The starting design is a nanobody directed at a bacterial MoaD family protein.

Target sequence: MPTVRIPTPLRKLTDGQSEVAVEGDDLRTVVGNLDAAHPGLGDRLLDENGQLRRFVNVFVRDEDVRFQDGLDTRVEERDTVSIVPAVAGGA

Starting nanobody: EVQLVESGGGQVETGGSLRLSCQASGSTSSIYFMAWFRQRPGKEREFVATILGEDDRTTYGSSVKGRFTISRDNAKSTVYLQMNSLKPEDTAVYYCYALGYRGGSWGQGTQVTVSS

Residues are numbered sequentially along each chain, not by an antibody convention. All structures and outcomes here are computed, and none has been measured.

The nanobody sits against a target helix spanning roughly R28 to A36 and the acidic loops nearby. Its CDR1 residues Y32 and F33 meet target L46 and G50, and T29 and G32, respectively. CDR2 covers target D25 through T29, while CDR3 reaches D35, A36, D47 and E48. The framework joins in, with binder F37 and W106 on target A36, and F47 on E23 and N33.

Each round makes substitutions in the baseline, the best design so far, which at first is the starting design.

## Round 1: Y32→H + L99→K + Y101→R

Binder Y32 rests on target L46 and G50, L99 on D35, and Y101 on D47 and E48. Are these substitutions predicted to improve recognition of the target?

Result: No, predicted recognition worsens greatly, and the variant has no reliable placement. Positive charges near acidic residues look attractive, but may not repay the lost packing. The three effects cannot be separated.

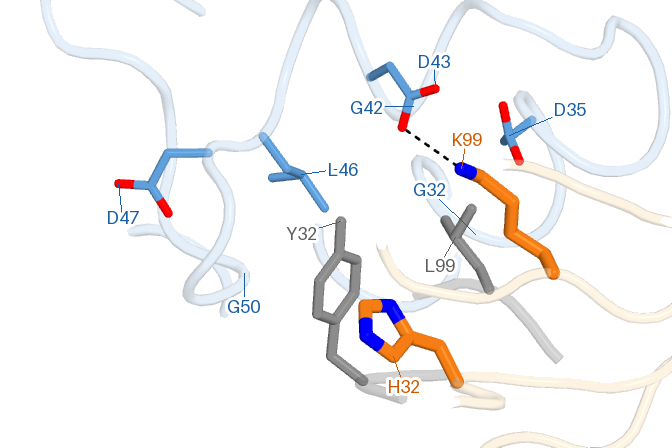
Y32→H and L99→K near target D35, L46 and G50, with old side chains gray, new ones orange and target residues blue. In every panel, a dashed line is a polar contact in that particular model; the description keeps to bonds found in a majority of the models.

## Round 2: T59→L

In CDR2, binder T59 hydrogen-bonds to target D25 and lies against D25 and T29. True or false: leucine changes predicted binding very little.

Result: False; predicted binding improves. L59 gives up the hydrogen bond and the T29 contact, and packs against target G24 and D25. Glycine leaves its backbone exposed, and covering it with a longer nonpolar side chain may be worth more than a hydrogen bond that water could supply. T59→L enters the baseline.

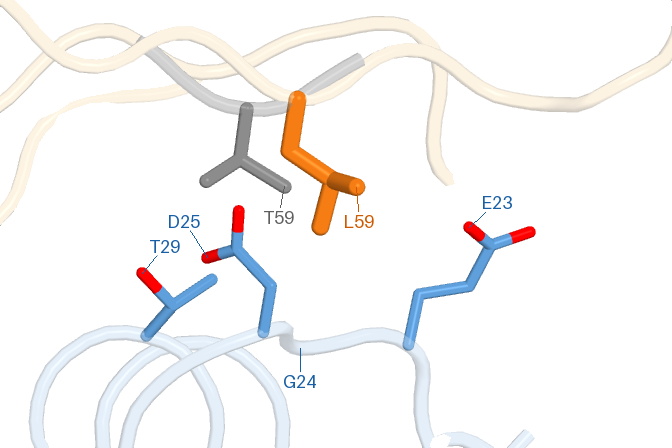
T59→L beside target E23, G24, D25 and T29.

## Round 3: R57→A + L59→N + L99→N

In this baseline, binder R57 forms salt bridges with target D25 and D26, though it also lies near the positive R74. L59 covers target G24 and D25, and L99 meets D35. How is predicted binding affected?

Result: Negatively, and by a wide margin. No dependable pose emerges. Alanine cannot form salt bridges, and both leucines turn polar, so any of the substitutions could be responsible.

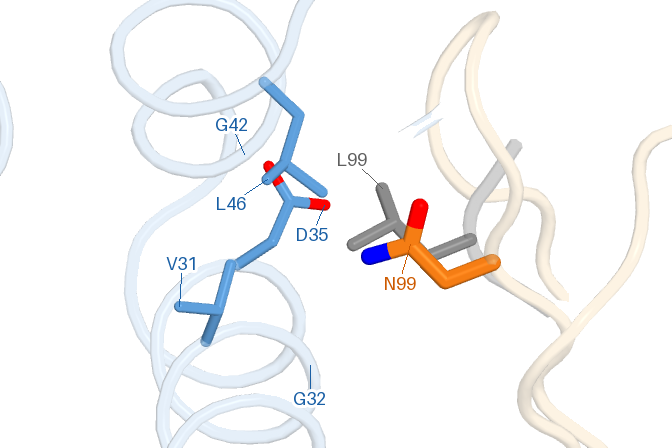
L99→N near target V31, D35 and L46, with the variant overlaid on the earlier design's pose.

## Round 4: L52→D + R57→Y + L99→V

Binder L52, in CDR2, leans on target R28. R57 pairs with target D25 and D26, and L99 touches D35. Do these substitutions make a better binder in the model?

Result: No, a much worse one, whose position on the target is uncertain. Aspartate could in principle pair with target R28, but adding it while removing R57 makes CDR2 more negative beside an acidic loop. That is a plausible cost, though the shorter side chain at 99 may also matter.

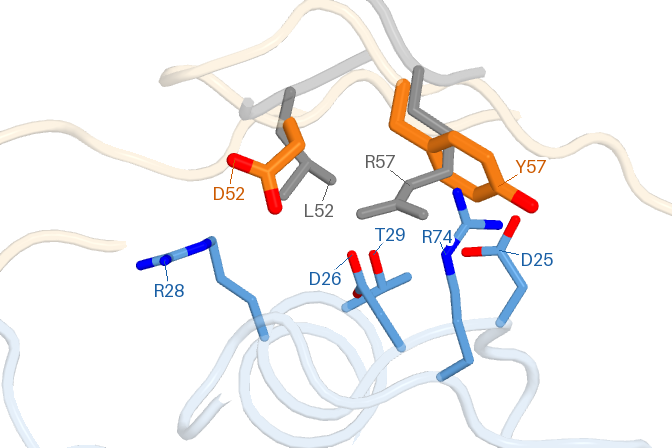
R57→Y and L52→D near target D25, D26, R28 and R74, with the variant overlaid on the earlier design's pose.

## Round 5: L52→F

Here binder L52, with its contact to target R28, changes alone. Does phenylalanine leave predicted binding intact?

Result: No, it severely impairs predicted binding, and the model cannot place the nanobody with confidence. Both side chains are hydrophobic, so shape is the likely issue: a rigid ring may not fit where leucine does.

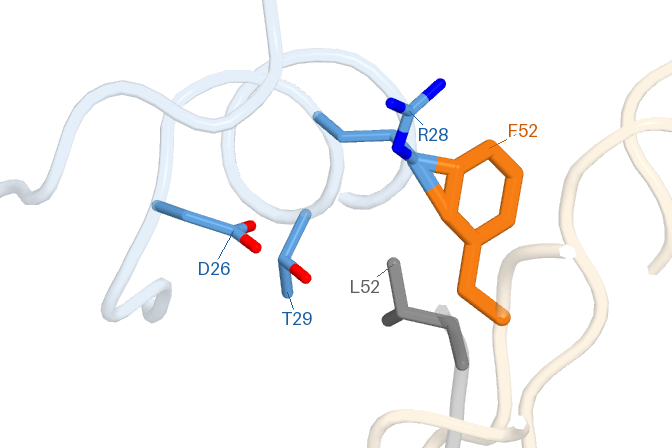
L52→F near target D26, R28 and T29.

## Round 6: Y101→K

Binder Y101, in CDR3, lies against target D47 and E48. If it became lysine, would predicted binding suffer?

Result: No, it is expected to hold about steady. K101 keeps contact with target E48 but leaves D47, and no salt bridge appears. The tyrosine ring seems dispensable here, and a positive charge brings no evident net benefit. The baseline keeps Y101.

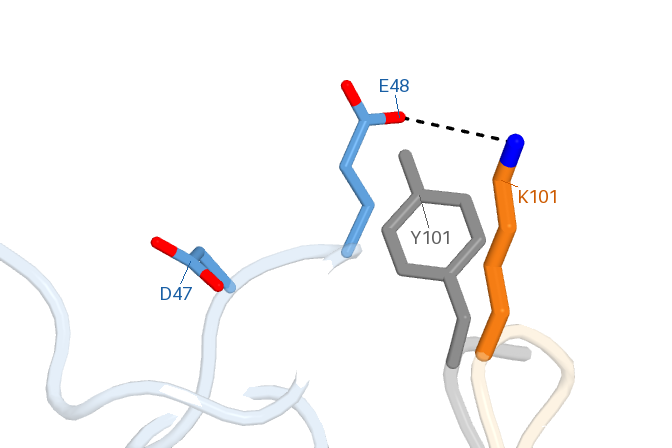
Y101→K beside target D47 and E48.

## Round 7: T58→A + L99→S + Y101→L

Binder T58 only grazes target D25, while L99 sits on D35 and Y101 on D47 and E48. Does this combination improve modelled recognition?

Result: No, modelled recognition falls sharply, with no trustworthy pose. Since T58 makes little contact and position 101 has tolerated one replacement, suspicion falls on the small, polar serine at 99. This round alone cannot confirm it.

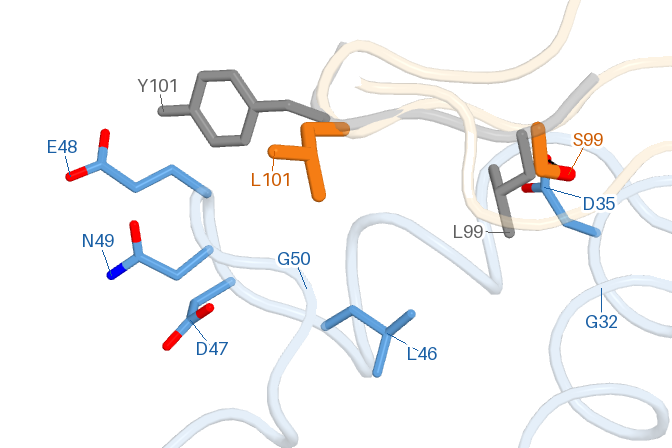
Y101→L and L99→S near target D35, L46, D47 and E48.

## Round 8: Y32→I + F33→W + Y101→H

In the baseline, binder Y32 packs against target L46, N49 and G50 and hydrogen-bonds to the backbone of D47, E48 and G50. F33 rests on target T29 and G32, and Y101 on D47 and E48. True or false: these substitutions make little difference to predicted binding.

Result: False; predicted binding improves greatly. W33 spreads over target R28, T29, G32 and N33 and hydrogen-bonds to T29. H101 packs against target E48, N49 and G50 and hydrogen-bonds to the E48 backbone. I32 only brushes target R28, L46, G50 and L71.

Elsewhere, binder L99 gains contact with target V31 and L46, and the backbone of binder G104 hydrogen-bonds to D35. Binder Y97 loses a hydrogen bond to the target A36 backbone.

One reading is that tryptophan covers more of the helix while histidine takes over the loop that Y32 vacates. No single substitution can be credited, and all three enter the baseline.

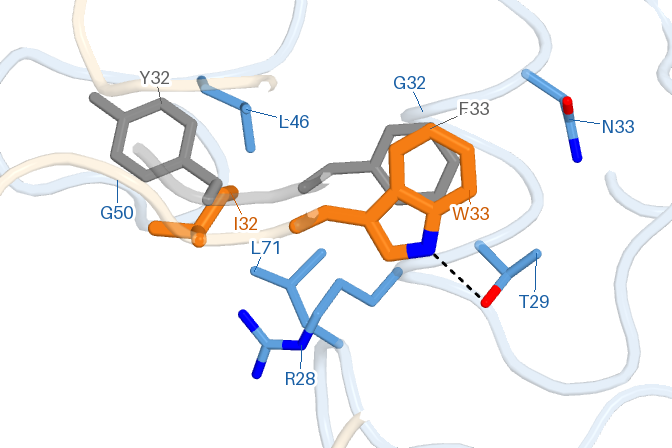
F33→W and Y32→I among target R28, T29, G32, N33, L46 and G50.

## Round 9: I32→L

Binder I32 has only glancing contact with target R28, L46, G50 and L71. What does leucine do to predicted binding?

Result: Very little. L32 packs against target G50. The position appears to lie at the margin of the interface, where either aliphatic shape serves. I32 stays.

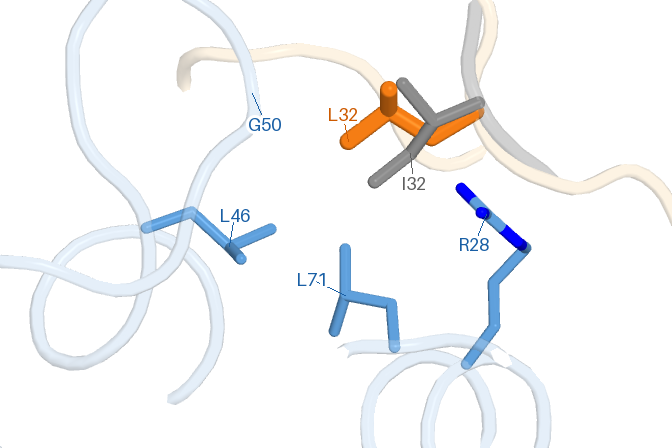
I32→L near target R28, L46, G50 and L71.

## Round 10: W33→M + L59→T + H101→Y

Binder W33 covers the target helix and hydrogen-bonds to T29, L59 rests on G24 and D25, and H101 holds the loop from E48 to G50. Positions 59 and 101 return to their starting residues. Is the variant predicted to be a better binder?

Result: No, the prediction is far worse. M33 still touches target R28, T29 and G32, but loses N33 and the hydrogen bond. T59 regains its bond to target D25 but leaves G24, and Y101 packs only on E48. New contacts from binder Y97 and L99 to target G32 do not compensate. Round 2 suggests that position 59 explains part of the loss, but the shares are unknown.

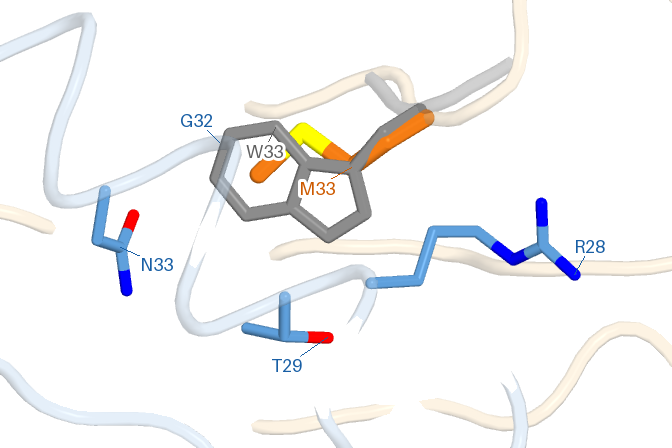
W33→M against target R28, T29, G32 and N33.

## Round 11: W33→Y

Binder W33 spans target R28, T29, G32 and N33, with a hydrogen bond to T29. Does predicted binding survive a change to tyrosine?

Result: Yes, essentially untouched. Y33 loses target R28 but packs on T29, G32 and N33, and hydrogen-bonds to N33 instead. Binder Y97 adds a bond to the target G32 backbone. An aromatic ring with a polar group seems to suit this flat stretch of helix in either form. The baseline retains W33.

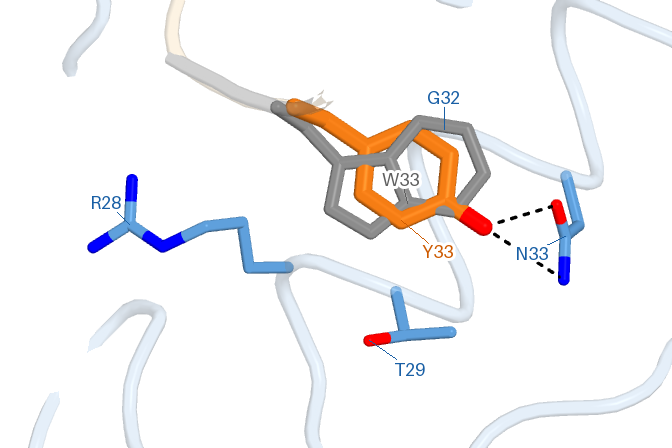
W33→Y against target R28, T29, G32 and N33.

## Round 12: L99→V

Binder L99 now nestles against target V31, D35 and L46. Would predicted binding suffer with valine there?

Result: Yes, heavily, and the pose becomes unreliable. Valine is hydrophobic too, but shorter and branched nearer the backbone, so it probably cannot reach target V31 and L46. Changes at 99 may likewise have contributed in rounds 1, 3, 4 and 7.

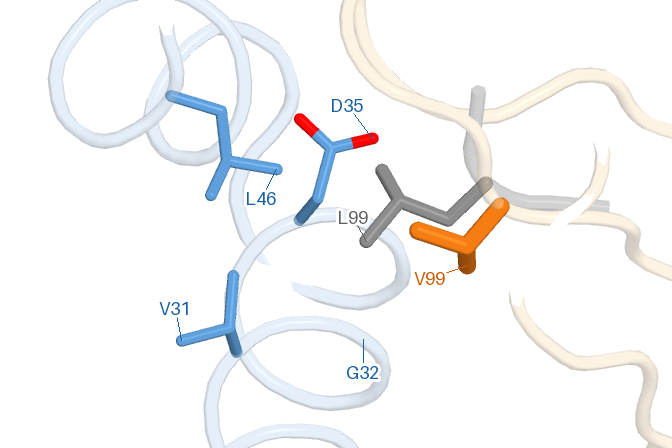
L99→V near target V31, D35 and L46, with the variant overlaid on the earlier design's pose.

## Round 13: L99→Y

The same binder leucine, on target V31, D35 and L46, becomes a larger aromatic residue. Does tyrosine confer better predicted recognition?

Result: No, predicted recognition is much poorer, and no convincing placement is found. Together with valine, this suggests a snug site that needs leucine's size and shape as well as its nonpolar character.

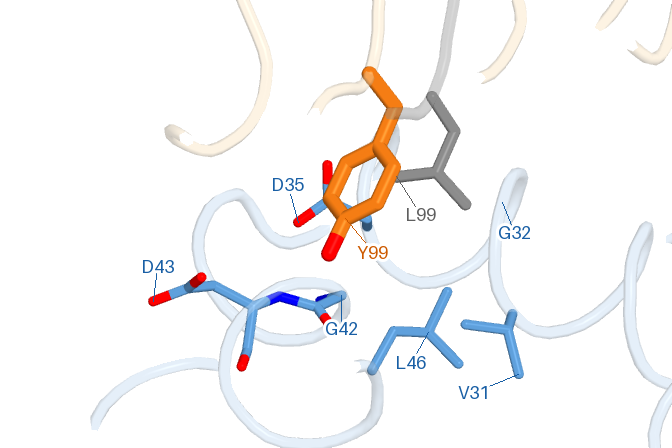
L99→Y near target V31, G32, D35 and L46.

## Round 14: G103→E

Binder G103, in CDR3, makes only faint contact with target D35. True or false: glutamate leaves predicted binding much as it is.

Result: False; predicted binding deteriorates badly, leaving the pose in doubt. So slight a contact does not explain this. Glutamate might be repelled by target D35, or the loop might need glycine's flexibility to position neighbouring binder G104.

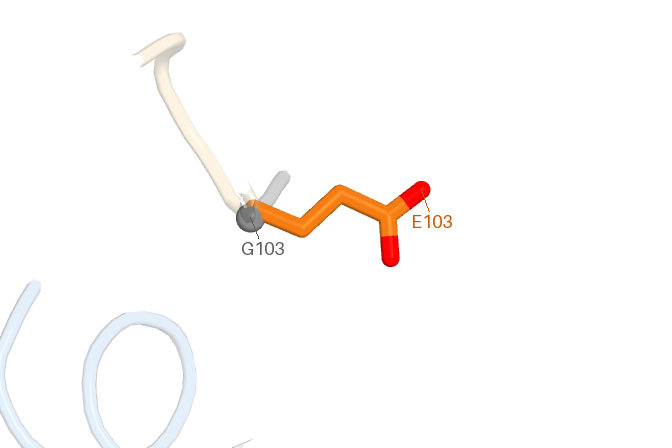
G103→E with the variant overlaid on the earlier design's pose, and no target residue close enough to be drawn.

## Round 15: R57→S

Binder R57 forms salt bridges with target D25 and D26 and lies against the like-charged R74. How does predicted binding respond to serine?

Result: Negatively, and strongly so, with no secure pose. Serine removes any repulsion from target R74, but it is short and uncharged. The salt bridges apparently matter more, which also fits the variants carrying alanine or tyrosine here.

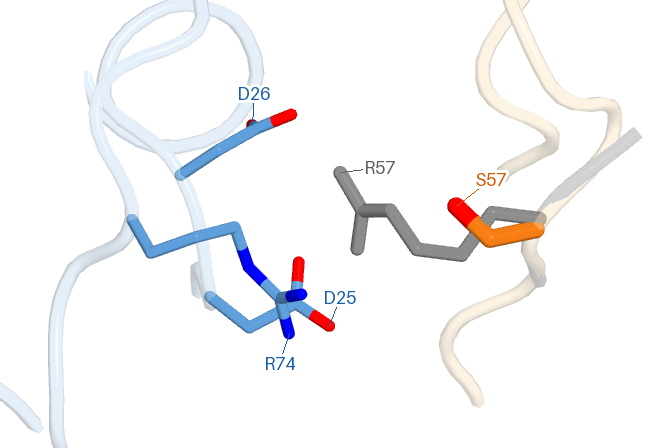
R57→S near target D25, D26 and R74, with the variant overlaid on the earlier design's pose.

## Round 16: L59→I

Binder L59 lies over target G24 and D25. Does its isomer make a better binder in the model?

Result: No, a worse one. I59 packs on target D25 and T29 and leaves G24, while binder R57 gains packing against D26. Isoleucine branches near the backbone, like the original threonine, and touches the same target residues. Leucine's advantage may therefore lie in reaching G24.

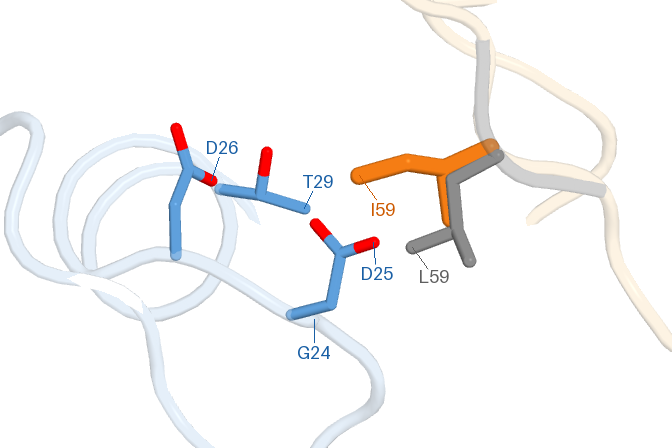
L59→I beside target G24, D25, D26 and T29.

## What this target wants

The best design is the one from round 8, carrying Y32→I + F33→W + T59→L + Y101→H. It is predicted to bind far better than the start, with a confidently modelled interface.

Final nanobody: EVQLVESGGGQVETGGSLRLSCQASGSTSSIIWMAWFRQRPGKEREFVATILGEDDRTLYGSSVKGRFTISRDNAKSTVYLQMNSLKPEDTAVYYCYALGHRGGSWGQGTQVTVSS

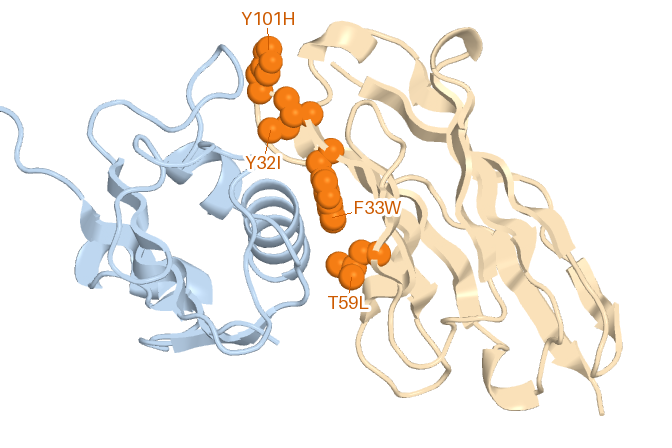
The final complex, with the target pale blue, the binder pale orange and side chains that differ from the start as orange spheres.

The predictions favor a binder that covers the target helix and holds the loops on both sides. On the helix, binder position 33 does well with an aromatic that can hydrogen-bond, either tryptophan or tyrosine. Position 99 favors leucine against target V31, D35 and L46. Binder Y97 and the G104 backbone hydrogen-bond to target D35, and framework F37, F47 and W106 add packing, although none of these was varied.

At the target's G24 to D26 loop, the predictions favor arginine at binder 57 for its salt bridges and leucine at 59. On the other side, histidine at binder 101 engages target E48 to G50, though its contribution was never isolated. Position 32 accepts isoleucine or leucine.

The predictions argue against removing the charge at 57, a shorter or bulkier residue at 99, phenylalanine at 52, threonine or isoleucine at 59, and glutamate in place of G103. Although the target surface is acidic, no variant with added positive charge is predicted to bind better, and close fit appears to be the more useful guide.